# Nanobody contacts on a cupin surface

A site with exposed β-strands, greasy side chains and acidic neighbours poses a mixed problem: a binder must cover nonpolar surface without stranding charges or backbone hydrogen-bonding groups. Here the target was a cupin domain-containing protein from Candidatus Kryptonia, and the binder was a nanobody. All structures and binding effects were computed, not measured.

Target sequence: MKLTRWDKSYKPDVEELKNILRSEGMTPYIWMDEPGTYYGNHSHAFDEVRWVVSGKMRYGVNNEEFVLGPGDRLDLPAGTIHWARVEGDEPVVYLCASK

Starting nanobody: QVQLVESGGGLVQAGGSLRLSCAVSGRTSSIVAMGWFRQAPGKEREFVATIFTRIGLSLYADSVKGRFTISRDTAKNMVFLQMNSLKIEDTALYYCAVAERSGSLPVESSSYYKYWGQGTQVTVSS

Co-folded model of the target and the binder:
Amino acid sequence: MKLTRWDKSYKPDVEELKNILRSEGMTPYIWMDEPGTYYGNHSHAFDEVRWVVSGKMRYGVNNEEFVLGPGDRLDLPAGTIHWARVEGDEPVVYLCASK
Amino acid sequence: QVQLVESGGGLVQAGGSLRLSCAVSGRTSSIVAMGWFRQAPGKEREFVATIFTRIGLSLYADSVKGRFTISRDTAKNMVFLQMNSLKIEDTALYYCAVAERSGSLPVESSSYYKYWGQGTQVTVSS
């Protein structure tokens, strides 16, 4: 898995992030999860990218925990077991993309 | 129970503008997103725009970005679609839709939305 932190001085723009994902050959979709939402350990049969636009999502992967905030990107290879939970009291909006 | 009623459709020349309105009534406290979809004859219903009720983020289909603007009046439980620079290919039946909760579906999917209006026709002529 690969974690890329947002390193720009401006807030992420959803259209900019979608254009980047499309230039990488992926089809992005928008998801929103409310506080209290939890996805227990699971995996996908495909490579997937998660890119947070607004709010925060906590991930657990390979016995490590980390929080994605606005602009943070997580690349999950196929078969990677992970869980996810909305962090804090605000909804999270994020892009999910795959090839 | 949530009821949605669209209005503001009609006939307009290409390059023109229309403003669609959707009145939302009933149990609205659980609504998390309000959006617009459209369906041309013989085609599947397609995503146009959505706005999240608890954050200030609006999303648009690529085909309408820069031309259409979604907005809401929270006090009146209204959602609007301002359509500018209309093209012949924008001709469709436009539906208002609302979602009650997040799930395992993307917000561009019509299946994400639980309640739907009857639609208002927009016809763009040359």
């Amino acid at each position: 898995m690969k974690l890329t932190r947002w390193d720009k001085s401006y807030k992420p723009d959803v259209e900019e992030l979608k254009n980047i994902l499309r230039s990488e050959g992926m089809t992005p979709y928008i998801w929103m999860d409310e506080p209290g939402t939890y996805y227990g350990n699971h995996s996908h049969a495909f490579d997937e990218v998660r890119w947070v636009v607004s709010g925060k999502m906590r991930y657990g992967v390979n016995n490590e925990e980390f929080v994605l905030g606005p602009g943070d990107r997580l690349d999950l290879p196929a078969g990677t077991i992970h869980w996810a939970r909305v962090e804090g009291d605000e909804p999270v909006v994020y892009l999910c993309a795959s090839k | 129970q949530v009821q949605l009623v669209e209005s503001g459709g009609g006939l307009v020349q290409a390059g023109g503008s229309l403003r669609l309105s959707c009145a939302v009534s009933g149990r609205t406290s659980s609504i998390v997103a309000m959006g617009w979809f459209r369906q041309a004859p013989g085609k599947e219903r397609e995503f146009v725009a959505t706005i999240f009720t608890r954050i200030g983020l609006s999303l648009y289909a690529d085909s309408v970005k820069g031309r259409f603007t979604i907005s809401r009046d929270t006090a009146k439980n209204m959602v609007f679609l301002q359509m500018n620079s209309l093209k012949i290919e924008d001709t469709a039946l436009y539906y208002c839709a609302v979602a009650e909760r997040s799930g395992s579906l993307p917000v561009e999917s019509s299946s994400y939305y639980k309640y739907w209006g009857q639609g208002t026709q927009v016809t763009v002529s040359s």

Numbering ran sequentially along each chain, not by an antibody scheme. Each mutant was made from, and compared with, the best design so far, called the working design.

## CDR2 and the middle of CDR3

The first mutant had glutamate in place of the binder's Leu57, which rested on the target's Val93. This seemed to hurt predicted binding badly. Glu57 only grazed the target's Val53 and Ser54, and a charge probably suited this nonpolar spot poorly.

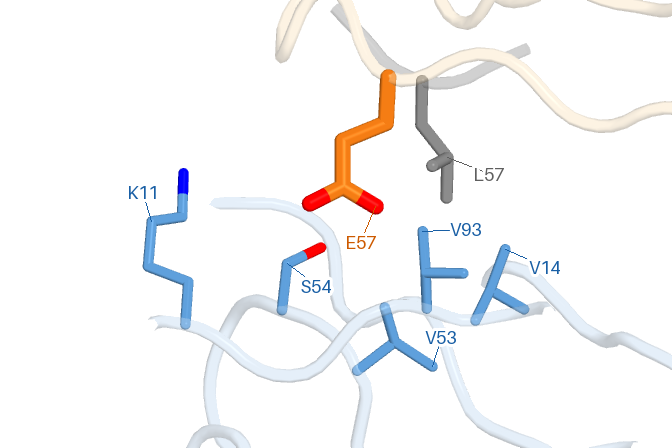
Glutamate in place of Leu57 near the target's Val53, Ser54 and Val93, with the old side chain gray, the new orange and target residues blue. The close-ups each come from a single predicted structure, whose polar contacts are dashed; the text follows the consensus of the predictions, so the two can differ.

Next came threonine in place of Ser104, a CDR3 residue that brushed the target's Trp31. The mutant was predicted to keep about the same affinity and was not retained. Thr104 touched just as lightly, and new contacts nearby, including a hydrogen bond from the binder's Gly103 to the target's Tyr39, brought no clear benefit.

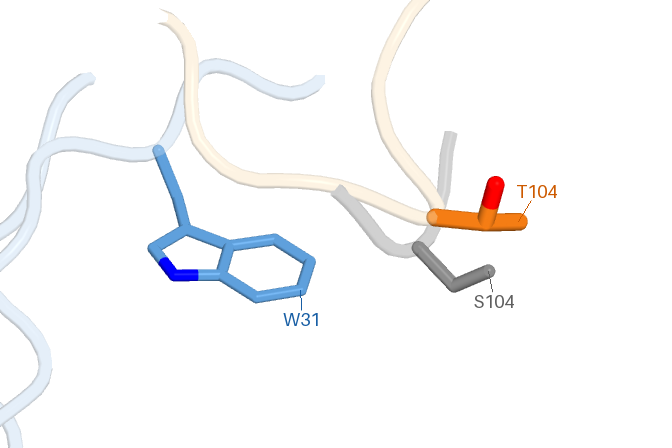
Threonine in place of Ser104, with the target's Trp31.

Glycine was put in place of Pro106, which lay against the target's Tyr29 and Trp31. This mutant was computed to be a far weaker binder and had no reliable bound arrangement. Glycine may have both loosened the loop and uncovered the aromatic rings.

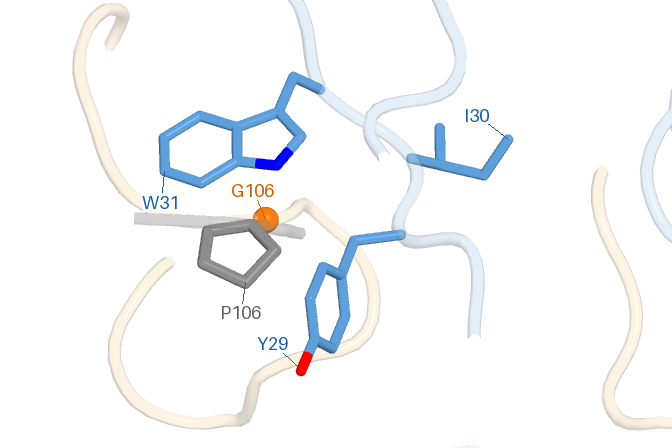
Glycine in place of Pro106, with the target's Tyr29, Ile30 and Trp31.

Methionine in place of Leu105 was paired with tyrosine in place of Glu108. The leucine had skimmed the target's Trp31; the glutamate had contacted its Tyr29 and Ile30, hydrogen-bonding to the latter's backbone. Predicted binding suffered greatly. No dependable complex emerged, and neither replacement could be blamed alone.

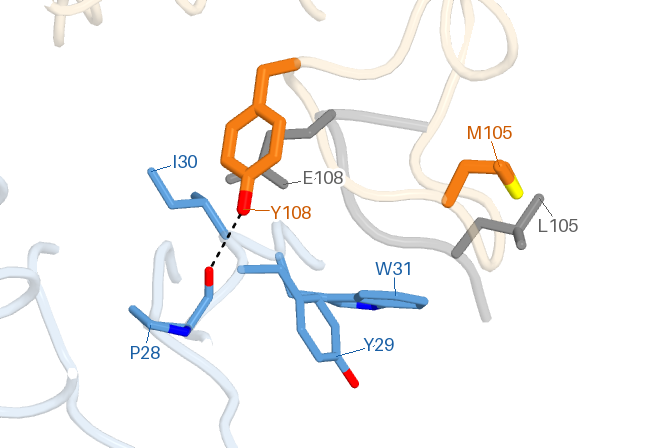
Methionine in place of Leu105 and tyrosine in place of Glu108, with the target's Tyr29, Ile30 and Trp31.

## CDR2 beside the target's Pro91 and Val93

Valine went in place of Ile55, which sat against the target's Pro91 and Val93. The mutant was predicted to gain affinity and became the working design. Val55 kept those contacts, and the binder's Gly103 bonded to the target's Tyr39. That bond had also accompanied the neutral Thr104, so the contacts did not readily explain the gain.

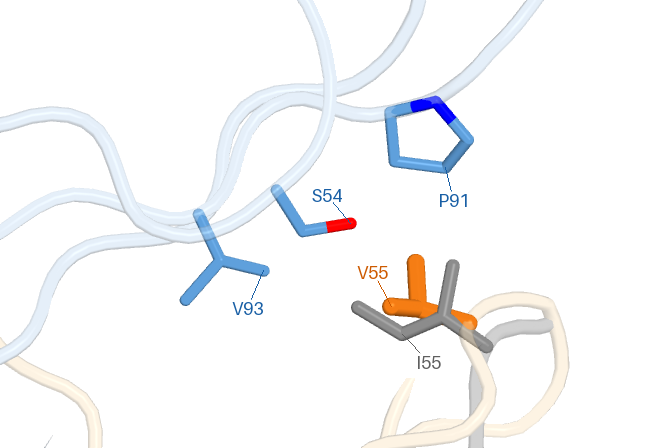
Valine in place of Ile55, with the target's Pro91 and Val93.

Threonine was tried in place of Ser58, which had no persistent target contact. The mutant was the weaker binder in the model. Thr58 scarcely reached the target's Val14, while the binder's Val55 left the target's Val93, suggesting that the branched side chain had nudged CDR2.

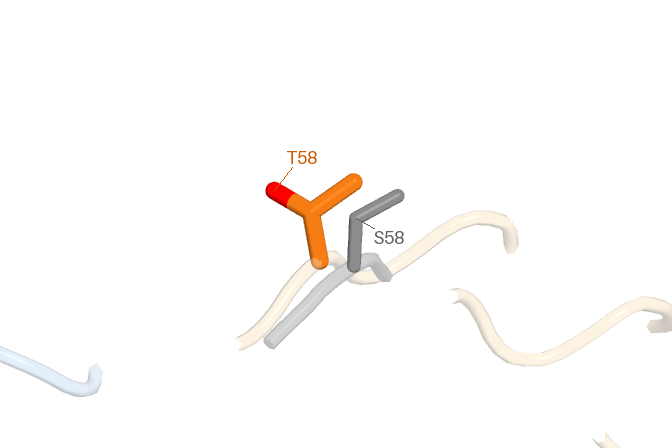
Threonine in place of Ser58, with no target residue close enough to draw.

## CDR3 along the target's strand

Lysine was placed instead of Pro106, the binder's contact with the target's Tyr29 and Trp31. This appeared very harmful to predicted binding. Lys106 touched only Tyr29, and although the binder's Val107 picked up Trp31, its Val55 lost the target's Val93. With these neighbours, the loop may have depended on proline's rigidity.

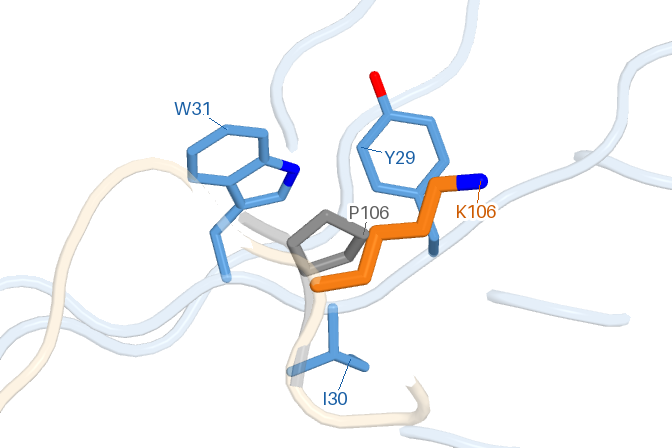
Lysine in place of Pro106, with the target's Tyr29, Ile30 and Trp31.

One mutant combined leucine in place of Val32, aspartate in place of Ser104 and alanine in place of Pro106. On the target, the valine had touched Met32 and Glu34, the serine Trp31 lightly, and the proline Tyr29 and Trp31. The mutant was expected to lose affinity. Leu32 and Asp104 matched the old contacts, but Ala106 missed Trp31. Reduced packing there and on the target's Val93 and Glu34 may have outweighed a new backbone bond to its Met32.

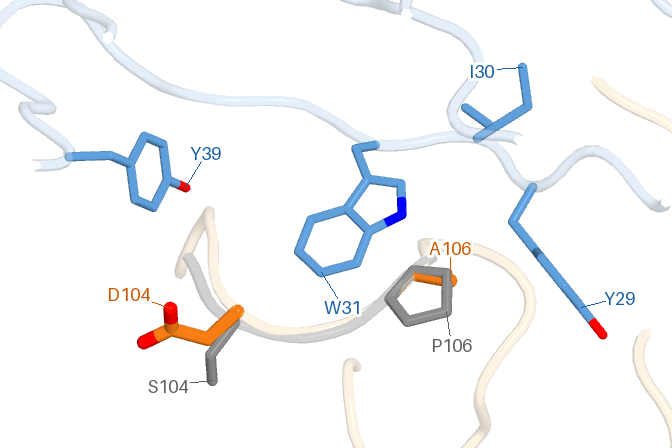
Aspartate in place of Ser104 and alanine in place of Pro106, with the target's Tyr29, Trp31 and Tyr39.

Another had isoleucine in place of Leu105, lysine in place of Pro106 and isoleucine in place of Val107. The leucine had grazed the target's Trp31, the proline had covered its Tyr29 and Trp31, and the valine had met its Ile30 through packing and backbone pairing. This was the stronger predicted binder and became the working design.

Ile105 paired with the backbone of the target's Met32, Lys106 reached both aromatics, and Ile107 added packing on Met32. The binder's Gly103 exchanged the target's Tyr39 for bonds to its Glu34 and Thr37. Longer strand pairing probably outweighed the packing lost at the binder's Val55. Lysine, so costly alone, was accommodated between isoleucines, though no replacement's share was isolated.

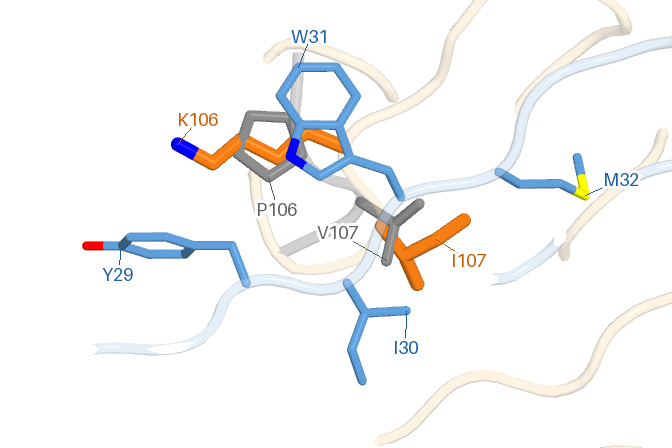
Lysine in place of Pro106 and isoleucine in place of Val107, with the target's Tyr29 through Met32.

Aspartate in place of Leu59 came with alanine in place of Gly103 and glutamate in place of Ile105. The leucine had covered the target's Val14 and Ile30; the others had hydrogen-bonded to its Met32, Glu34 and Thr37. The set seemed to hurt modelled binding severely. The binder shifted and those bonds vanished, a likely cause. Asp59 formed a salt bridge with the target's Lys18 but left Val14 and approached its like-charged Glu15.

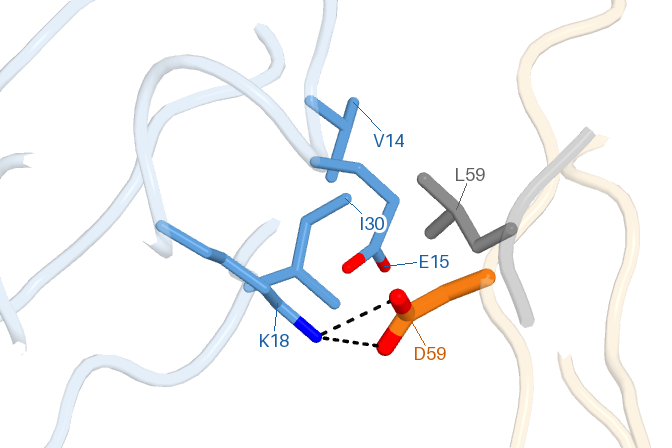
Aspartate in place of Leu59, with the target's Val14, Glu15, Lys18 and Ile30.

## Around the binder's Ser104

In the working design, Ser104 now leaned on the target's Trp31 and hydrogen-bonded to its Asp33 and Tyr39. Phenylalanine in place of this serine was combined with leucine in place of Lys106, which lay on the target's Tyr29 and Trp31. A large affinity loss was predicted, with no convincing complex. Phenylalanine lacked the hydroxyl and may have been too bulky.

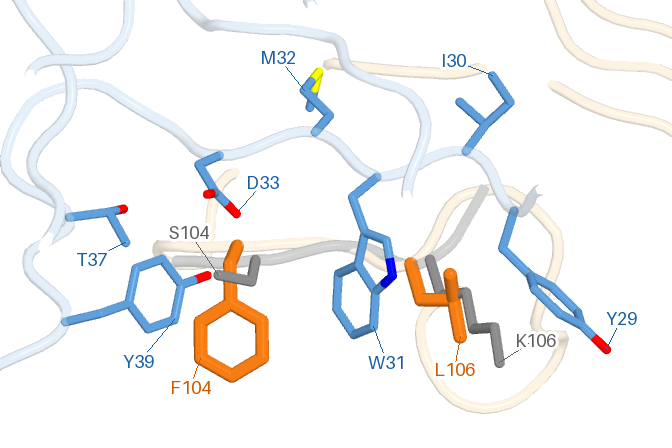
Phenylalanine in place of Ser104 and leucine in place of Lys106, with the target's Tyr29, Trp31, Asp33 and Tyr39.

Tryptophan in place of Ser104 was joined by arginine in place of both Leu57 and Ile107, which had packed on the target's Val53 and Val93, and its Ile30 and Met32, respectively. This was a much weaker binder by prediction, and its placement was uncertain. Crowding, or charge on nonpolar surfaces, could have been responsible.

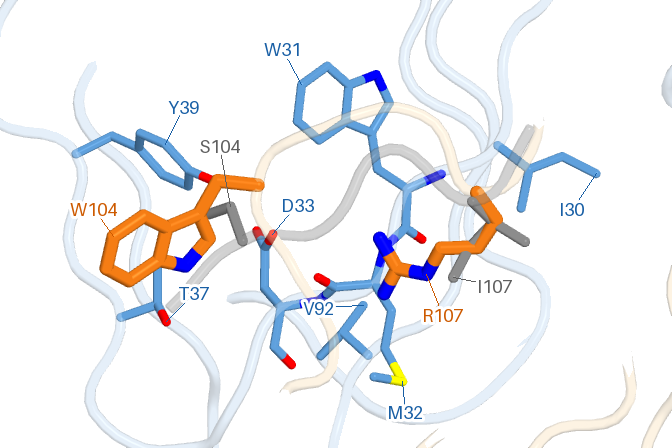
Tryptophan in place of Ser104 and arginine in place of Ile107, overlaid on the earlier pose, with the target's Ile30 through Asp33 and Tyr39.

Lysine in place of Ser104 was tested with tyrosine in place of Phe52, which contacted the target's Met32 and Val93. Predicted binding fell sharply, again without a trustworthy structure. The pattern suggested little room at binder position 104, although each bulky residue there had come with other replacements.

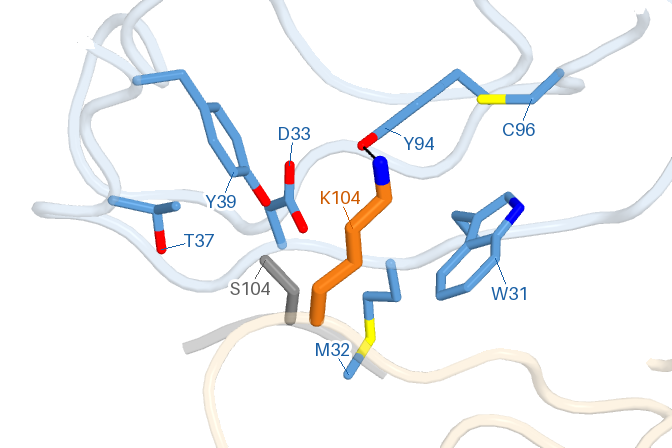
Lysine in place of Ser104, with the target's Trp31, Asp33, Thr37 and Tyr39.

## Around the target's Met32 and Glu34

Valine in place of Phe52 accompanied serine in place of Gly103. The phenylalanine had touched the target's Met32 and Val93, and the glycine had bonded to its Glu34 and Thr37. The mutant gained predicted affinity and became the working design. Ser103 preserved those bonds, while Val52 kept only Met32. The binder's Arg54 settled onto the target's Met32 and Glu34, and its Val55 regained the target's Pro91. Removing the ring may have let CDR2 sit closer, despite some contacts lost elsewhere.

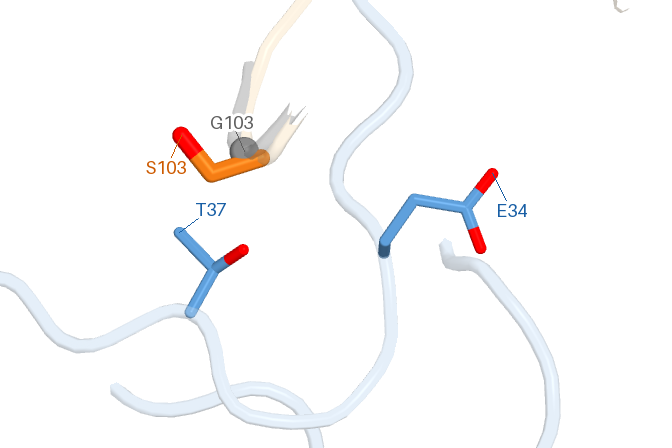
Serine in place of Gly103, with the target's Glu34 and Thr37.

Leucine in place of Val52, tyrosine in place of Arg54 and threonine in place of Glu108 followed. On the target, the valine had touched Met32, the arginine had packed on Met32 and Pro91 and ion-paired with Glu34, and the glutamate had contacted Ile30 and ion-paired with Lys18. The mutant was modelled as far weaker. Leu52 reached the target's Val93, but Tyr54 and Thr108 made only glancing contacts, so lost salt bridges and packing probably dominated.

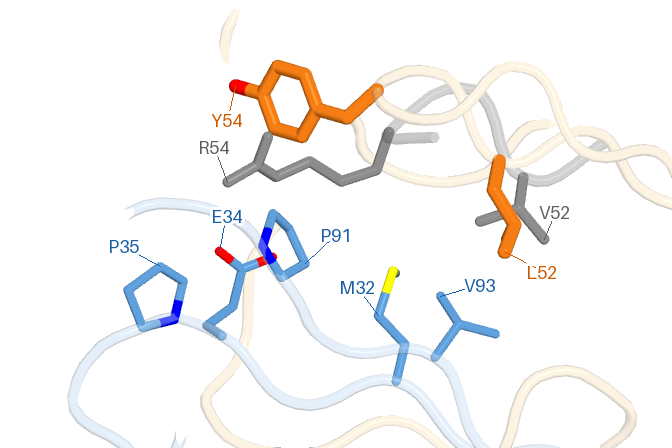
Leucine in place of Val52 and tyrosine in place of Arg54, with the target's Met32, Glu34, Pro91 and Val93.

Asparagine in place of Arg54 and aspartate in place of Glu108 altered the same salt-bridging residues, alongside glycine in place of Ser103, which bonded to the target's Glu34 and Thr37. These seemed to hurt computed binding greatly. Gly103 kept only Glu34, and Asn54 and Asp108 hardly met the target. Aspartate retained the charge but apparently lacked the reach.

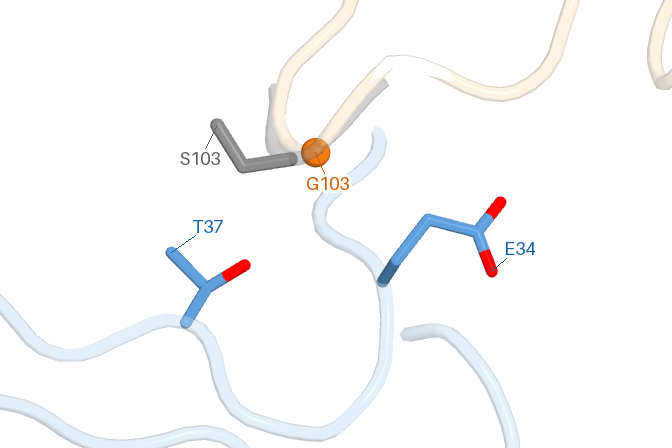
Glycine in place of Ser103, with the target's Glu34 and Thr37.

## What the target asked of a binder

The best design carried Val52, Val55, Ser103, Ile105, Lys106 and Ile107. It was predicted to bind far better than the start, with a confidently modelled interface.

Final nanobody: QVQLVESGGGLVQAGGSLRLSCAVSGRTSSIVAMGWFRQAPGKEREFVATIVTRVGLSLYADSVKGRFTISRDTAKNMVFLQMNSLKIEDTALYYCAVAERSSSIKIESSSYYKYWGQGTQVTVSS

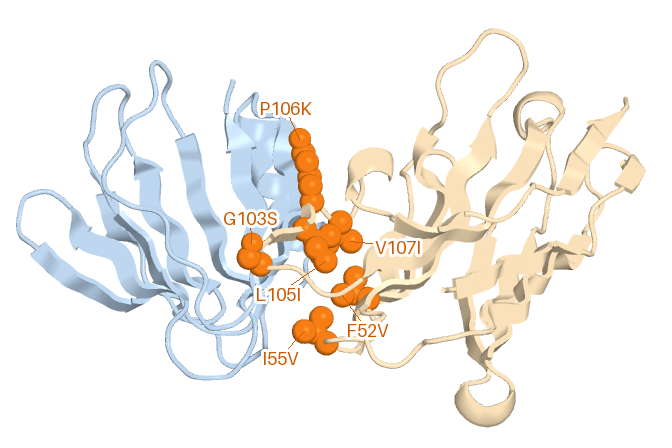
The final complex, with the target pale blue, the binder pale orange and side chains differing from the start as orange spheres.

The predictions favored a CDR3 whose backbone at positions 103, 105 and 107 paired with the target's Glu34, Met32 and Ile30. In the binder, they favored isoleucines at 105 and 107, a small hydroxyl residue at 104, and a side chain at 106 covering the target's Tyr29 and Trp31: proline originally, or lysine between the isoleucines. Compact valines at 52 and 55 and leucine at 59 suited the nonpolar surface, while the long Arg54 and Glu108 reached the target's Glu34 and Lys18.

The predictions disfavored charge at binder positions 57, 59, 105 and 107, bulk at 104, glycine at 106, and loss of either long salt-bridging side chain. Most of these preferences came from combined replacements and remained inferences about individual positions.